Changes to a minibinder against an Ecp2 effector domain protein

The target is an Ecp2 effector protein domain-containing protein from Helotiales incertae sedis.

Target sequence: MRFQNIAYAAALTASFVSAIIVPEVPFNGISVQEQADGTTVITSISNPDTAPIISRNLATAKPRSSRNVHASRFAWPDGDCWGYQLDHTGVDEAFNGLMDWVANGGHTLCSGDNGNYYHFINRRGTIVYYCIDVPRRCGNIDINDVRYALGQMDAHCQLYEASWFKWPGSVEIIGKARFGDEICI

Starting binder: NETADLRIQLRVIQERLSLAQEFQRARRAGQAEVSGSAGNSEEQDEKLKKQIDELRQMIQSVQRRLQ

Co-folded model of the target and the binder:
């Protein structure tokens, strides 16, 4: 028991991972919760009647650096541009959906100890997402925040380029990507 | 339906144009105060001008499709 404090600190540090590879799903947004037996349960945020996806692969998931990694084309202190173009219609419709989400009362997203929530609007395989990158924290987002994040990405990246923005001093990320990409990095 | 999709595209593209123009105005105000350092600032201004022009062309294209 003399080393429990060290083991607990290491376990806590190693147990929360905000980044995920976005699975191809027919709905908007996912909860990813790790179970005590090492299995991962993925559920729909937007359609709670959908049967959950249970996976042991996430418990043995590859290190973040070995997944579908995009080379940074251009980075600034608050974001990154990934050097590839997304479907234009998908991006525009997904951003419209995210603006509608915050206009209609979907304002708060929280992370847990061993799981996270990833809100996104999926259109044509393109996602526009909002996530929290630190455990046990909540973010609050409104339509001005969504507009601001879009403006930041447009100012630094090519239009429709896969990219993300993180508010300085915050835990909140908005980005645009596609199924199969690693997000919330 | 295609008409509804085009209206959504138009809304978002118009928002992007508005933000780009706001950013352009802010940069020009900042450049007026620090006009002695033009290097990367000129490249960013040219990129922003091209983005604004592209967004205007996209708006016109969507508007023509909406009739």
């Amino acid at each position: 028991m003399r080393f429990q404090n060290i083991a607990y600190a290491a376990a806590l540090t190693a147990s929360f991972v905000s980044a995920i590879i976005v699975p191809e799903v027919p709905f908007n947004g996912i909860s990813v919760q790790e179970q005590a037996d090492g299995t991962t349960v993925i559920t729909s945020i937007s359609n709670p009647d959908t049967a959950p996806i249970i996976s042991r692969n996430l418990a043995t998931a590859k290190p973040r650096s070995s997944r579908n990694v995009h080379a940074s084309r251009f980075a600034w202190p608050d974001g990154d541009c990934w050097g590839y173009q997304l479907d234009h219609t998908g991006v525009d419709e997904a951003f419209n959906g995210l603006m509608d989400w915050v206009a209609n009362g979907g304002h708060t997203l929280c992370s847990g100890d061993n799981g996270n929530y990833y809100h996104f609007i999926n259109r044509r395989g393109t996602i526009v997402y909002y996530c929290i990158d630190v455990p046990r924290r909540c973010g609050n987002i409104d339509i001005n925040d969504v507009r601001y994040a879009l403006g930041q990405m447009d100012a630094h990246c090519q239009l429709y380029e896969a990219s993300w923005f993180k508010w300085p001093g915050s835990v909140e990320i908005i980005g645009k990507a596609r199924f199969g990409d690693e997000i919330c990095i | 339906n295609e008409t509804a999709d085009l209206r959504i595209q138009l809304r978002v593209i118009q928002e992007r144009l508005s933000l780009a123009q706001e950013f352009q105005r802010a940069r020009r105000a900042g450049q007026a105060e620090v006009s002695g350092s033009a290097g990367n600032s000129e490249e960013q201004d040219e990129k922003l001008k091209k983005q604004i022009d592209e967004l205007r062309q996209m708006i016109q294209s969507v508007q023509r499709r909406l009739q």

Nothing here is measured in a lab: the structures are computed, and each outcome is a prediction model's judgement of the interface.

1. What does Leu19Gln do in helix 1 of the starting binder, a template that cannot be placed reliably on the target? Prediction: The candidate ranks lower and is dropped. Its placement is also uncertain, so no contacts explain the result.

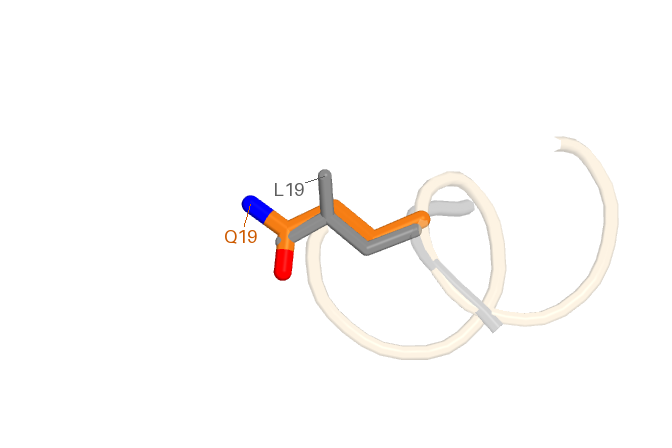
Leu19Gln is overlaid with the old side chain gray and the new one orange; target residues, blue in other close-ups, are too distant to draw. Each close-up shows one of several predicted models, with close polar atoms joined by dashes; only those that persist from model to model count as bonds in the text.

2. What about Gln9Arg, also in helix 1, where the glutamine has no reliable contacts? Prediction: The modelled interface improves greatly, and this becomes the template. Binder Arg9 lies against target His88, Thr89 and Asp92 and forms a salt bridge with Asp92. That charge pairing, unavailable to glutamine, probably anchors the helix.

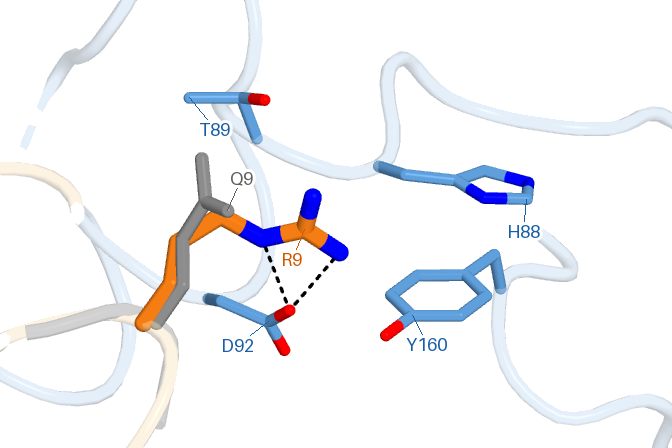
Gln9Arg with target His88, Thr89, Asp92 and Tyr160.

3. In helix 2, binder Gln51 touches target Leu159 and hydrogen-bonds to the backbone of Asp154 and Cys157. How does Gln51Asn fare? Prediction: It ranks higher and is kept. Asn51 makes the same contacts, while binder Leu48 gains target Ala155, and binder Lys47 loses its hydrogen bonds to the target backbone and nears target Arg73. The shorter amide may let the helix settle differently.

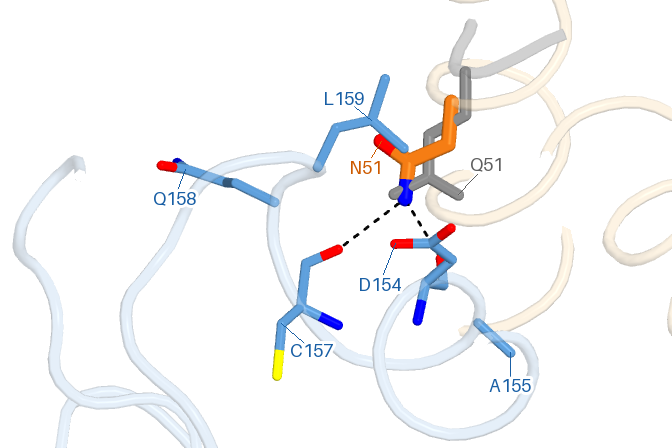
Gln51Asn with target Asp154, Ala155, Cys157, Gln158 and Leu159.

4. Binder Arg16 forms salt bridges with target Asp92 and Asp154, rests against Leu150 and Tyr160, and hydrogen-bonds to the Leu159 backbone. What follows from Arg16Lys? Prediction: The modelled interface deteriorates sharply, so Arg16 stays. Lysine only grazes the site, and binder Arg9 loses a hydrogen bond to target Tyr160. Positive charge alone seems insufficient without arginine's broad guanidinium group, which can engage several partners at once.

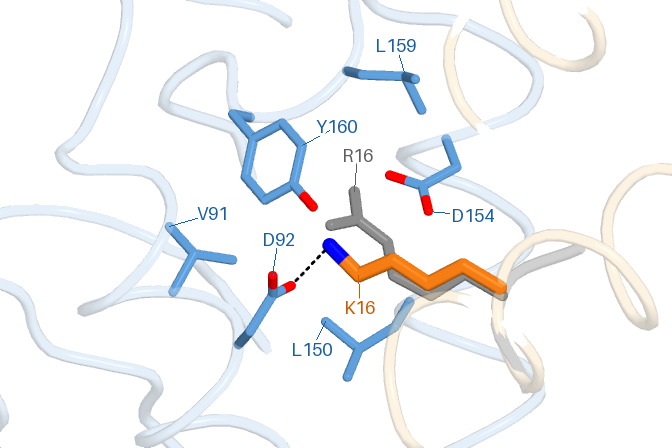
Arg16Lys with target Val91, Asp92, Leu150, Asp154, Leu159 and Tyr160.

5. Binder Glu15 and Leu19 both touch target Arg147, the glutamate also forming a salt bridge. What do Glu15Ala and Leu19Ser do together? Prediction: The pair is harmful and is set aside. Ala15 still touches Arg147 without the bridge, Ser19 hydrogen-bonds to its backbone, and binder Arg9 loses target His88 and its bond to Tyr160. Smaller side chains may cover this patch less well, though neither change is isolated.

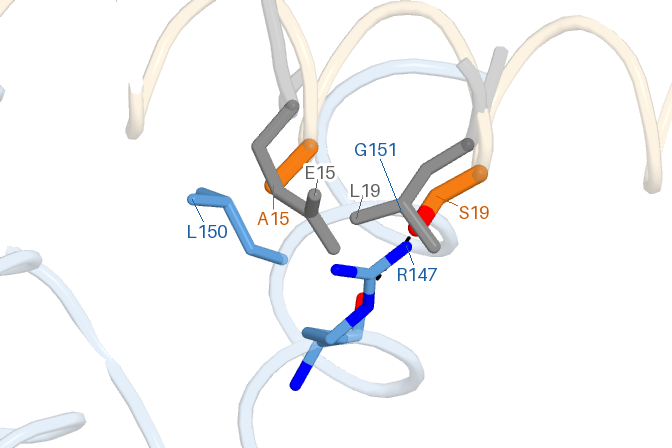
Glu15Ala and Leu19Ser with target Arg147, Leu150 and Gly151.

6. What happens when Arg16His replaces the binder arginine that links target Asp92 and Asp154? Prediction: This candidate ranks far lower, and the template stands. The binder no longer has a dependable placement. Shorter and mostly uncharged, histidine probably cannot span the two aspartates.

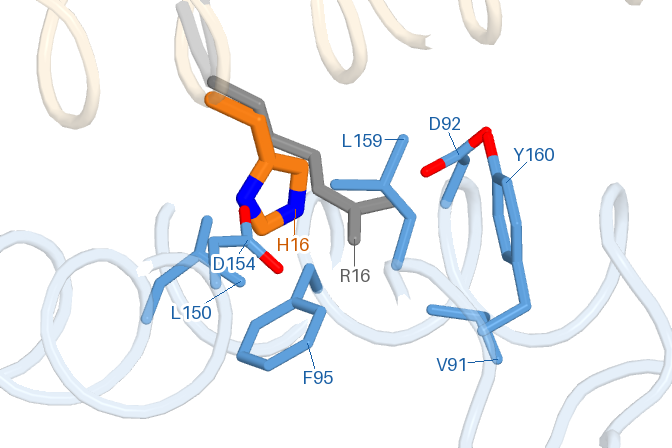
Arg16His, overlaid on the template's pose, with target Val91, Asp92, Phe95, Leu150, Asp154, Leu159 and Tyr160.

7. Binder Phe23, in helix 1, lies against target Tyr148, Gly151 and Gln152. What is the effect of Phe23Tyr? Prediction: The change is harmless but brings no gain and is not kept. Tyr23 meets target Ala155 instead, suggesting that the ring has more than one acceptable resting place.

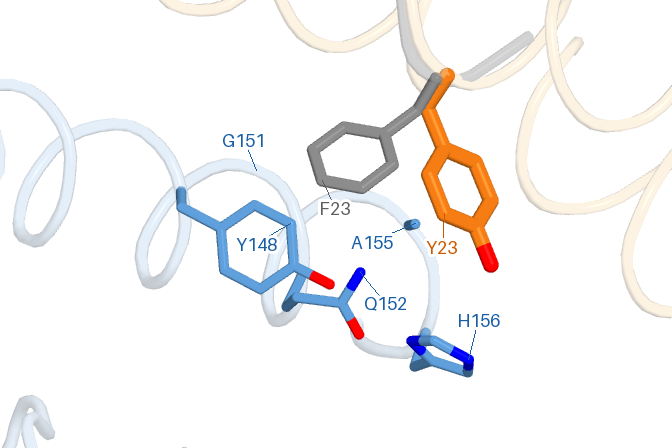
Phe23Tyr with target Tyr148, Gly151, Gln152, Ala155 and His156.

8. Binder Val12 sits against target Asp92 and Asn96, while binder Arg27 just brushes target Ala155 and His156. How do Val12Arg and Arg27Tyr fare? Prediction: Together they are very harmful and are discarded. No reliable complex emerges. Arginine may be too large for valine's space, but the two effects cannot be separated.

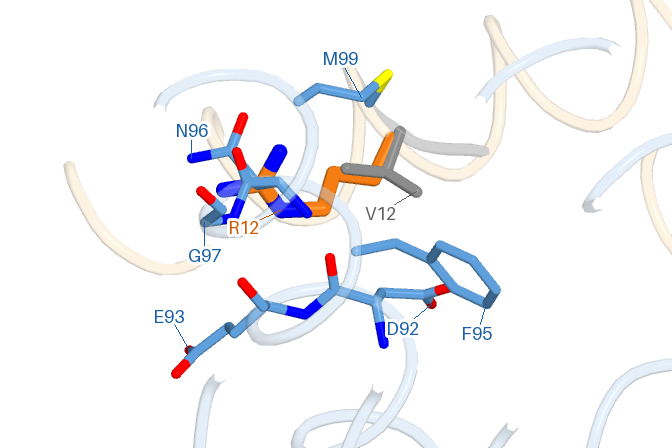
Val12Arg, overlaid on the template's pose, with target Asp92, Glu93, Phe95, Asn96, Gly97 and Met99.

9. Binder Glu15 pairs with target Arg147, and binder Lys47 sits near the similarly charged target Arg73. What comes of Glu15Ile with Lys47Arg? Prediction: The modelled interface improves, and both enter the template. Ile15 meets target Met99, and Arg47, still near Arg73, lies along target His156, Cys157 and Gln158. Either new contact patch could outweigh the lost salt bridge, so neither change gets sole credit.

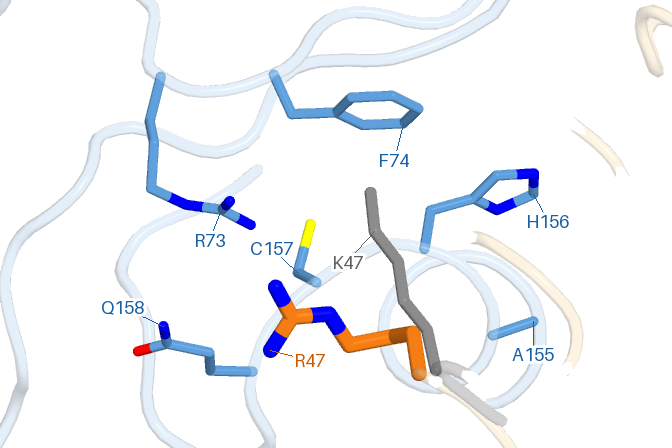
Lys47Arg with target Arg73, Phe74, Ala155, His156, Cys157 and Gln158.

10. Binder Asp5 is close to another acid, target Glu93, and binder Ser61 has no lasting target contact. What do Asp5Glu and Ser61Asp do? Prediction: The ranking is about level, leaving the template unchanged. Glu5 remains near Glu93 and Asp61 finds no partner, which plausibly explains why.

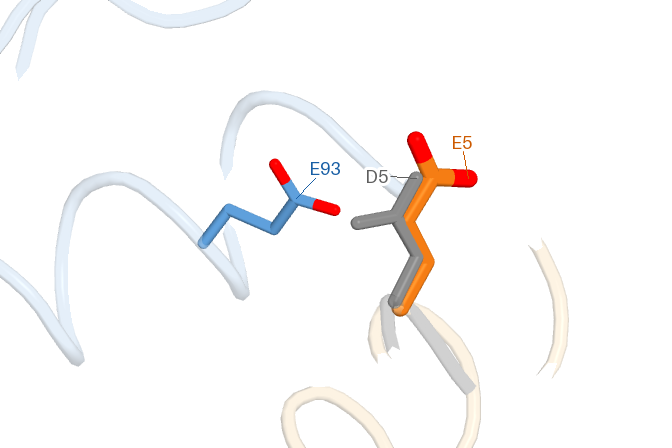
Asp5Glu with target Glu93.

11. Binder Phe23 now rests on target Ala155, while Gly39, in the binder's loop, makes no consistent contact. What about Phe23Tyr with Gly39Met? Prediction: The pair is neutral and is not carried forward. Tyr23 keeps Ala155 and Met39 reaches target Phe74. A contact from a presumably flexible loop may add little.

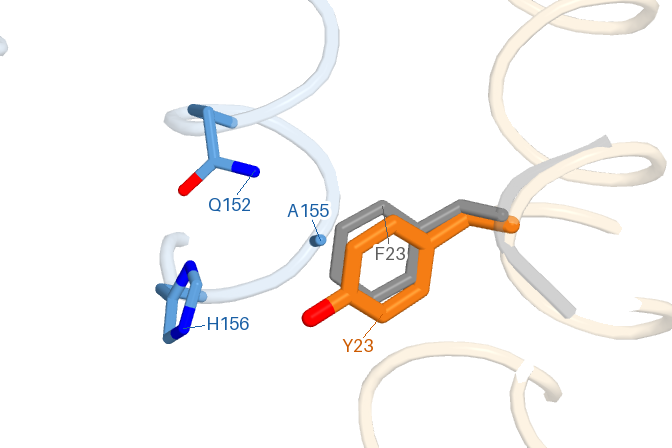
Phe23Tyr with target Gln152, Ala155 and His156.

12. Binder Arg9 engages target His88, Thr89, Asp92 and Tyr160, and binder Asn51 meets target Asp154, Cys157 and Leu159. What follows from Arg9Gln and Asn51Gln? Prediction: The modelled interface deteriorates greatly, and the template holds. Gln9 retains only Thr89, whereas Gln51 keeps the asparagine's contacts. Losing Arg9's salt bridge and hydrogen bond is probably the larger cost, consistent with the single changes in candidates 2 and 3.

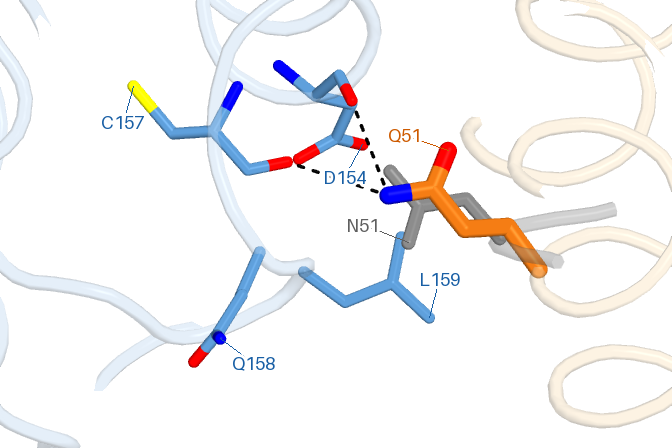
Asn51Gln with target Asp154, Cys157, Gln158 and Leu159.

13. Binder Asp5 lies near target Glu93, and binder Ile8 leans on target Glu93 and Asn96. How do Asp5Thr and Ile8Gln compare? Prediction: The candidate ranks lower and is dropped. Thr5 only skims Glu93, and Gln8 scarcely reaches Asn96. Losing isoleucine's close fit may outweigh any relief of charge repulsion, though neither change is tested alone.

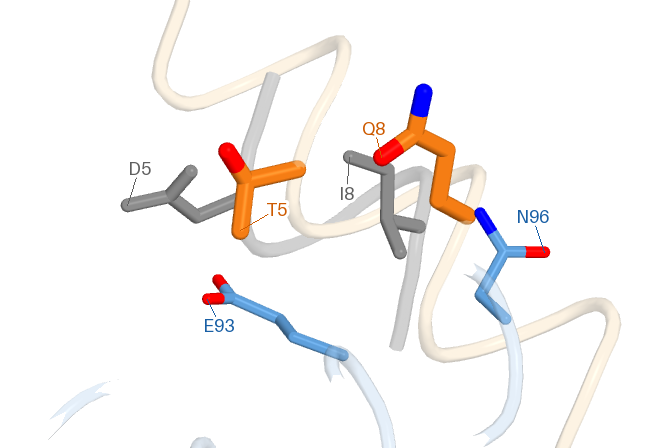
Asp5Thr and Ile8Gln with target Glu93 and Asn96.

14. Binder Arg27 grazes target Ala155 and His156, and binder Leu48 rests against that alanine. What happens with Arg27Phe and Leu48Ile? Prediction: The ranking hardly moves, and neither is adopted. Neither new side chain keeps a target contact, and binder Asn51 loses its bond to target Cys157. Binder Arg16 gains contact with target Tyr160, which may compensate.

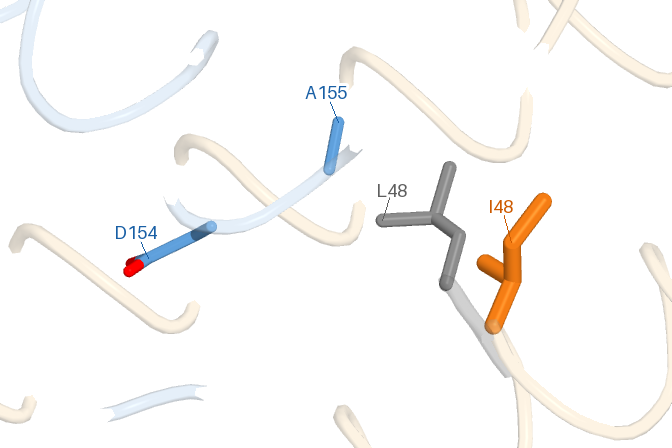
Leu48Ile with target Asp154 and Ala155.

15. What does Phe23Tyr do alone in this template, where the binder's ring touches target Ala155? Prediction: It is harmless, with no advantage, so Phe23 stays. Tyrosine makes the same contact, and its hydroxyl apparently adds nothing.

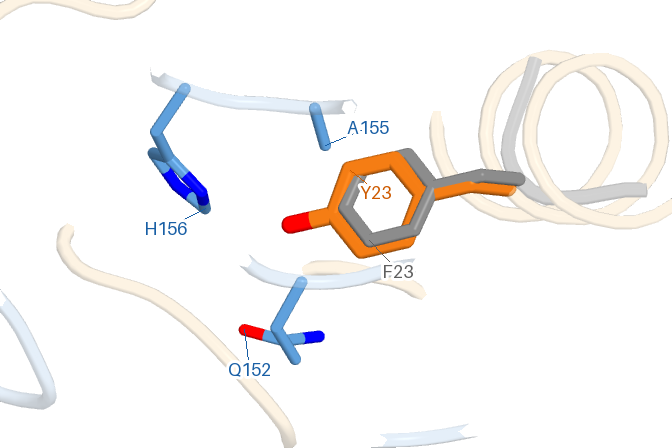
Phe23Tyr with target Gln152, Ala155 and His156.

16. How does Asp5Glu fare alone, given the binder aspartate's place beside target Glu93? Prediction: It ranks about the same and is not kept. Glu5 is still near Glu93, so the extra length probably leaves any repulsion in place.

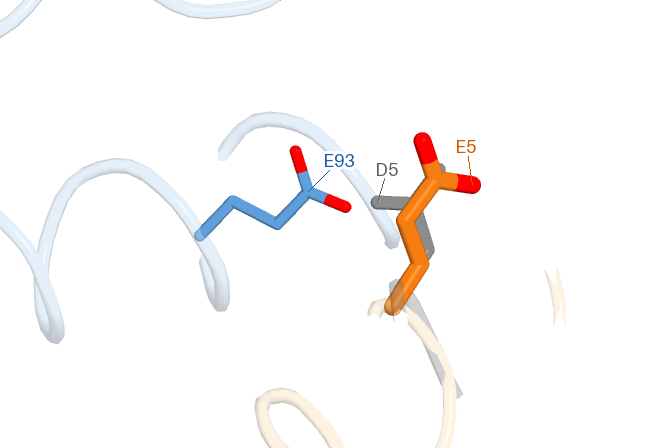
Asp5Glu with target Glu93.

The best design is candidate 9, which carries Gln9Arg, Glu15Ile, Lys47Arg and Gln51Asn. It ranks far above the start, and its interface is confidently predicted.

Final binder: NETADLRIRLRVIQIRLSLAQEFQRARRAGQAEVSGSAGNSEEQDERLKKNIDELRQMIQSVQRRLQ

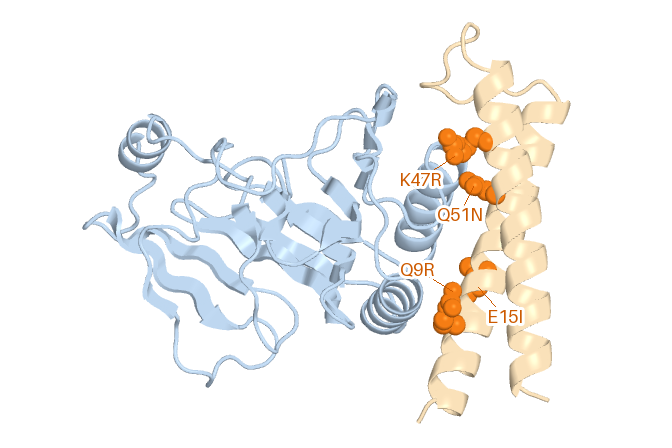
The whole final complex, with the target pale blue, the binder pale orange and side chains that differ from the start as orange spheres.

What does this target want from a binder? Above all, the predictions favor arginines at binder positions 9 and 16, both pairing with target Asp92 and the latter also with Asp154. Around them, they favor nonpolar side chains on helix 1: Ile8 and Val12 beside target Asn96, Ile15 on target Met99 and Leu19 on target Arg147, although this evidence comes mostly from paired changes. Binder Arg11 adds a salt bridge to target Asp100 but is never varied.

On helix 2, the predictions prefer asparagine to glutamine at position 51, against the target backbone at Asp154 and Cys157, and possibly arginine at 47, along target His156 to Gln158. Binder position 23 accepts phenylalanine or tyrosine, and position 5 either acid. The predictions argue against glutamine at 9 and lysine or histidine at 16 and, less certainly, against a bulky charged residue at 12 or polar replacements at 8 and 19.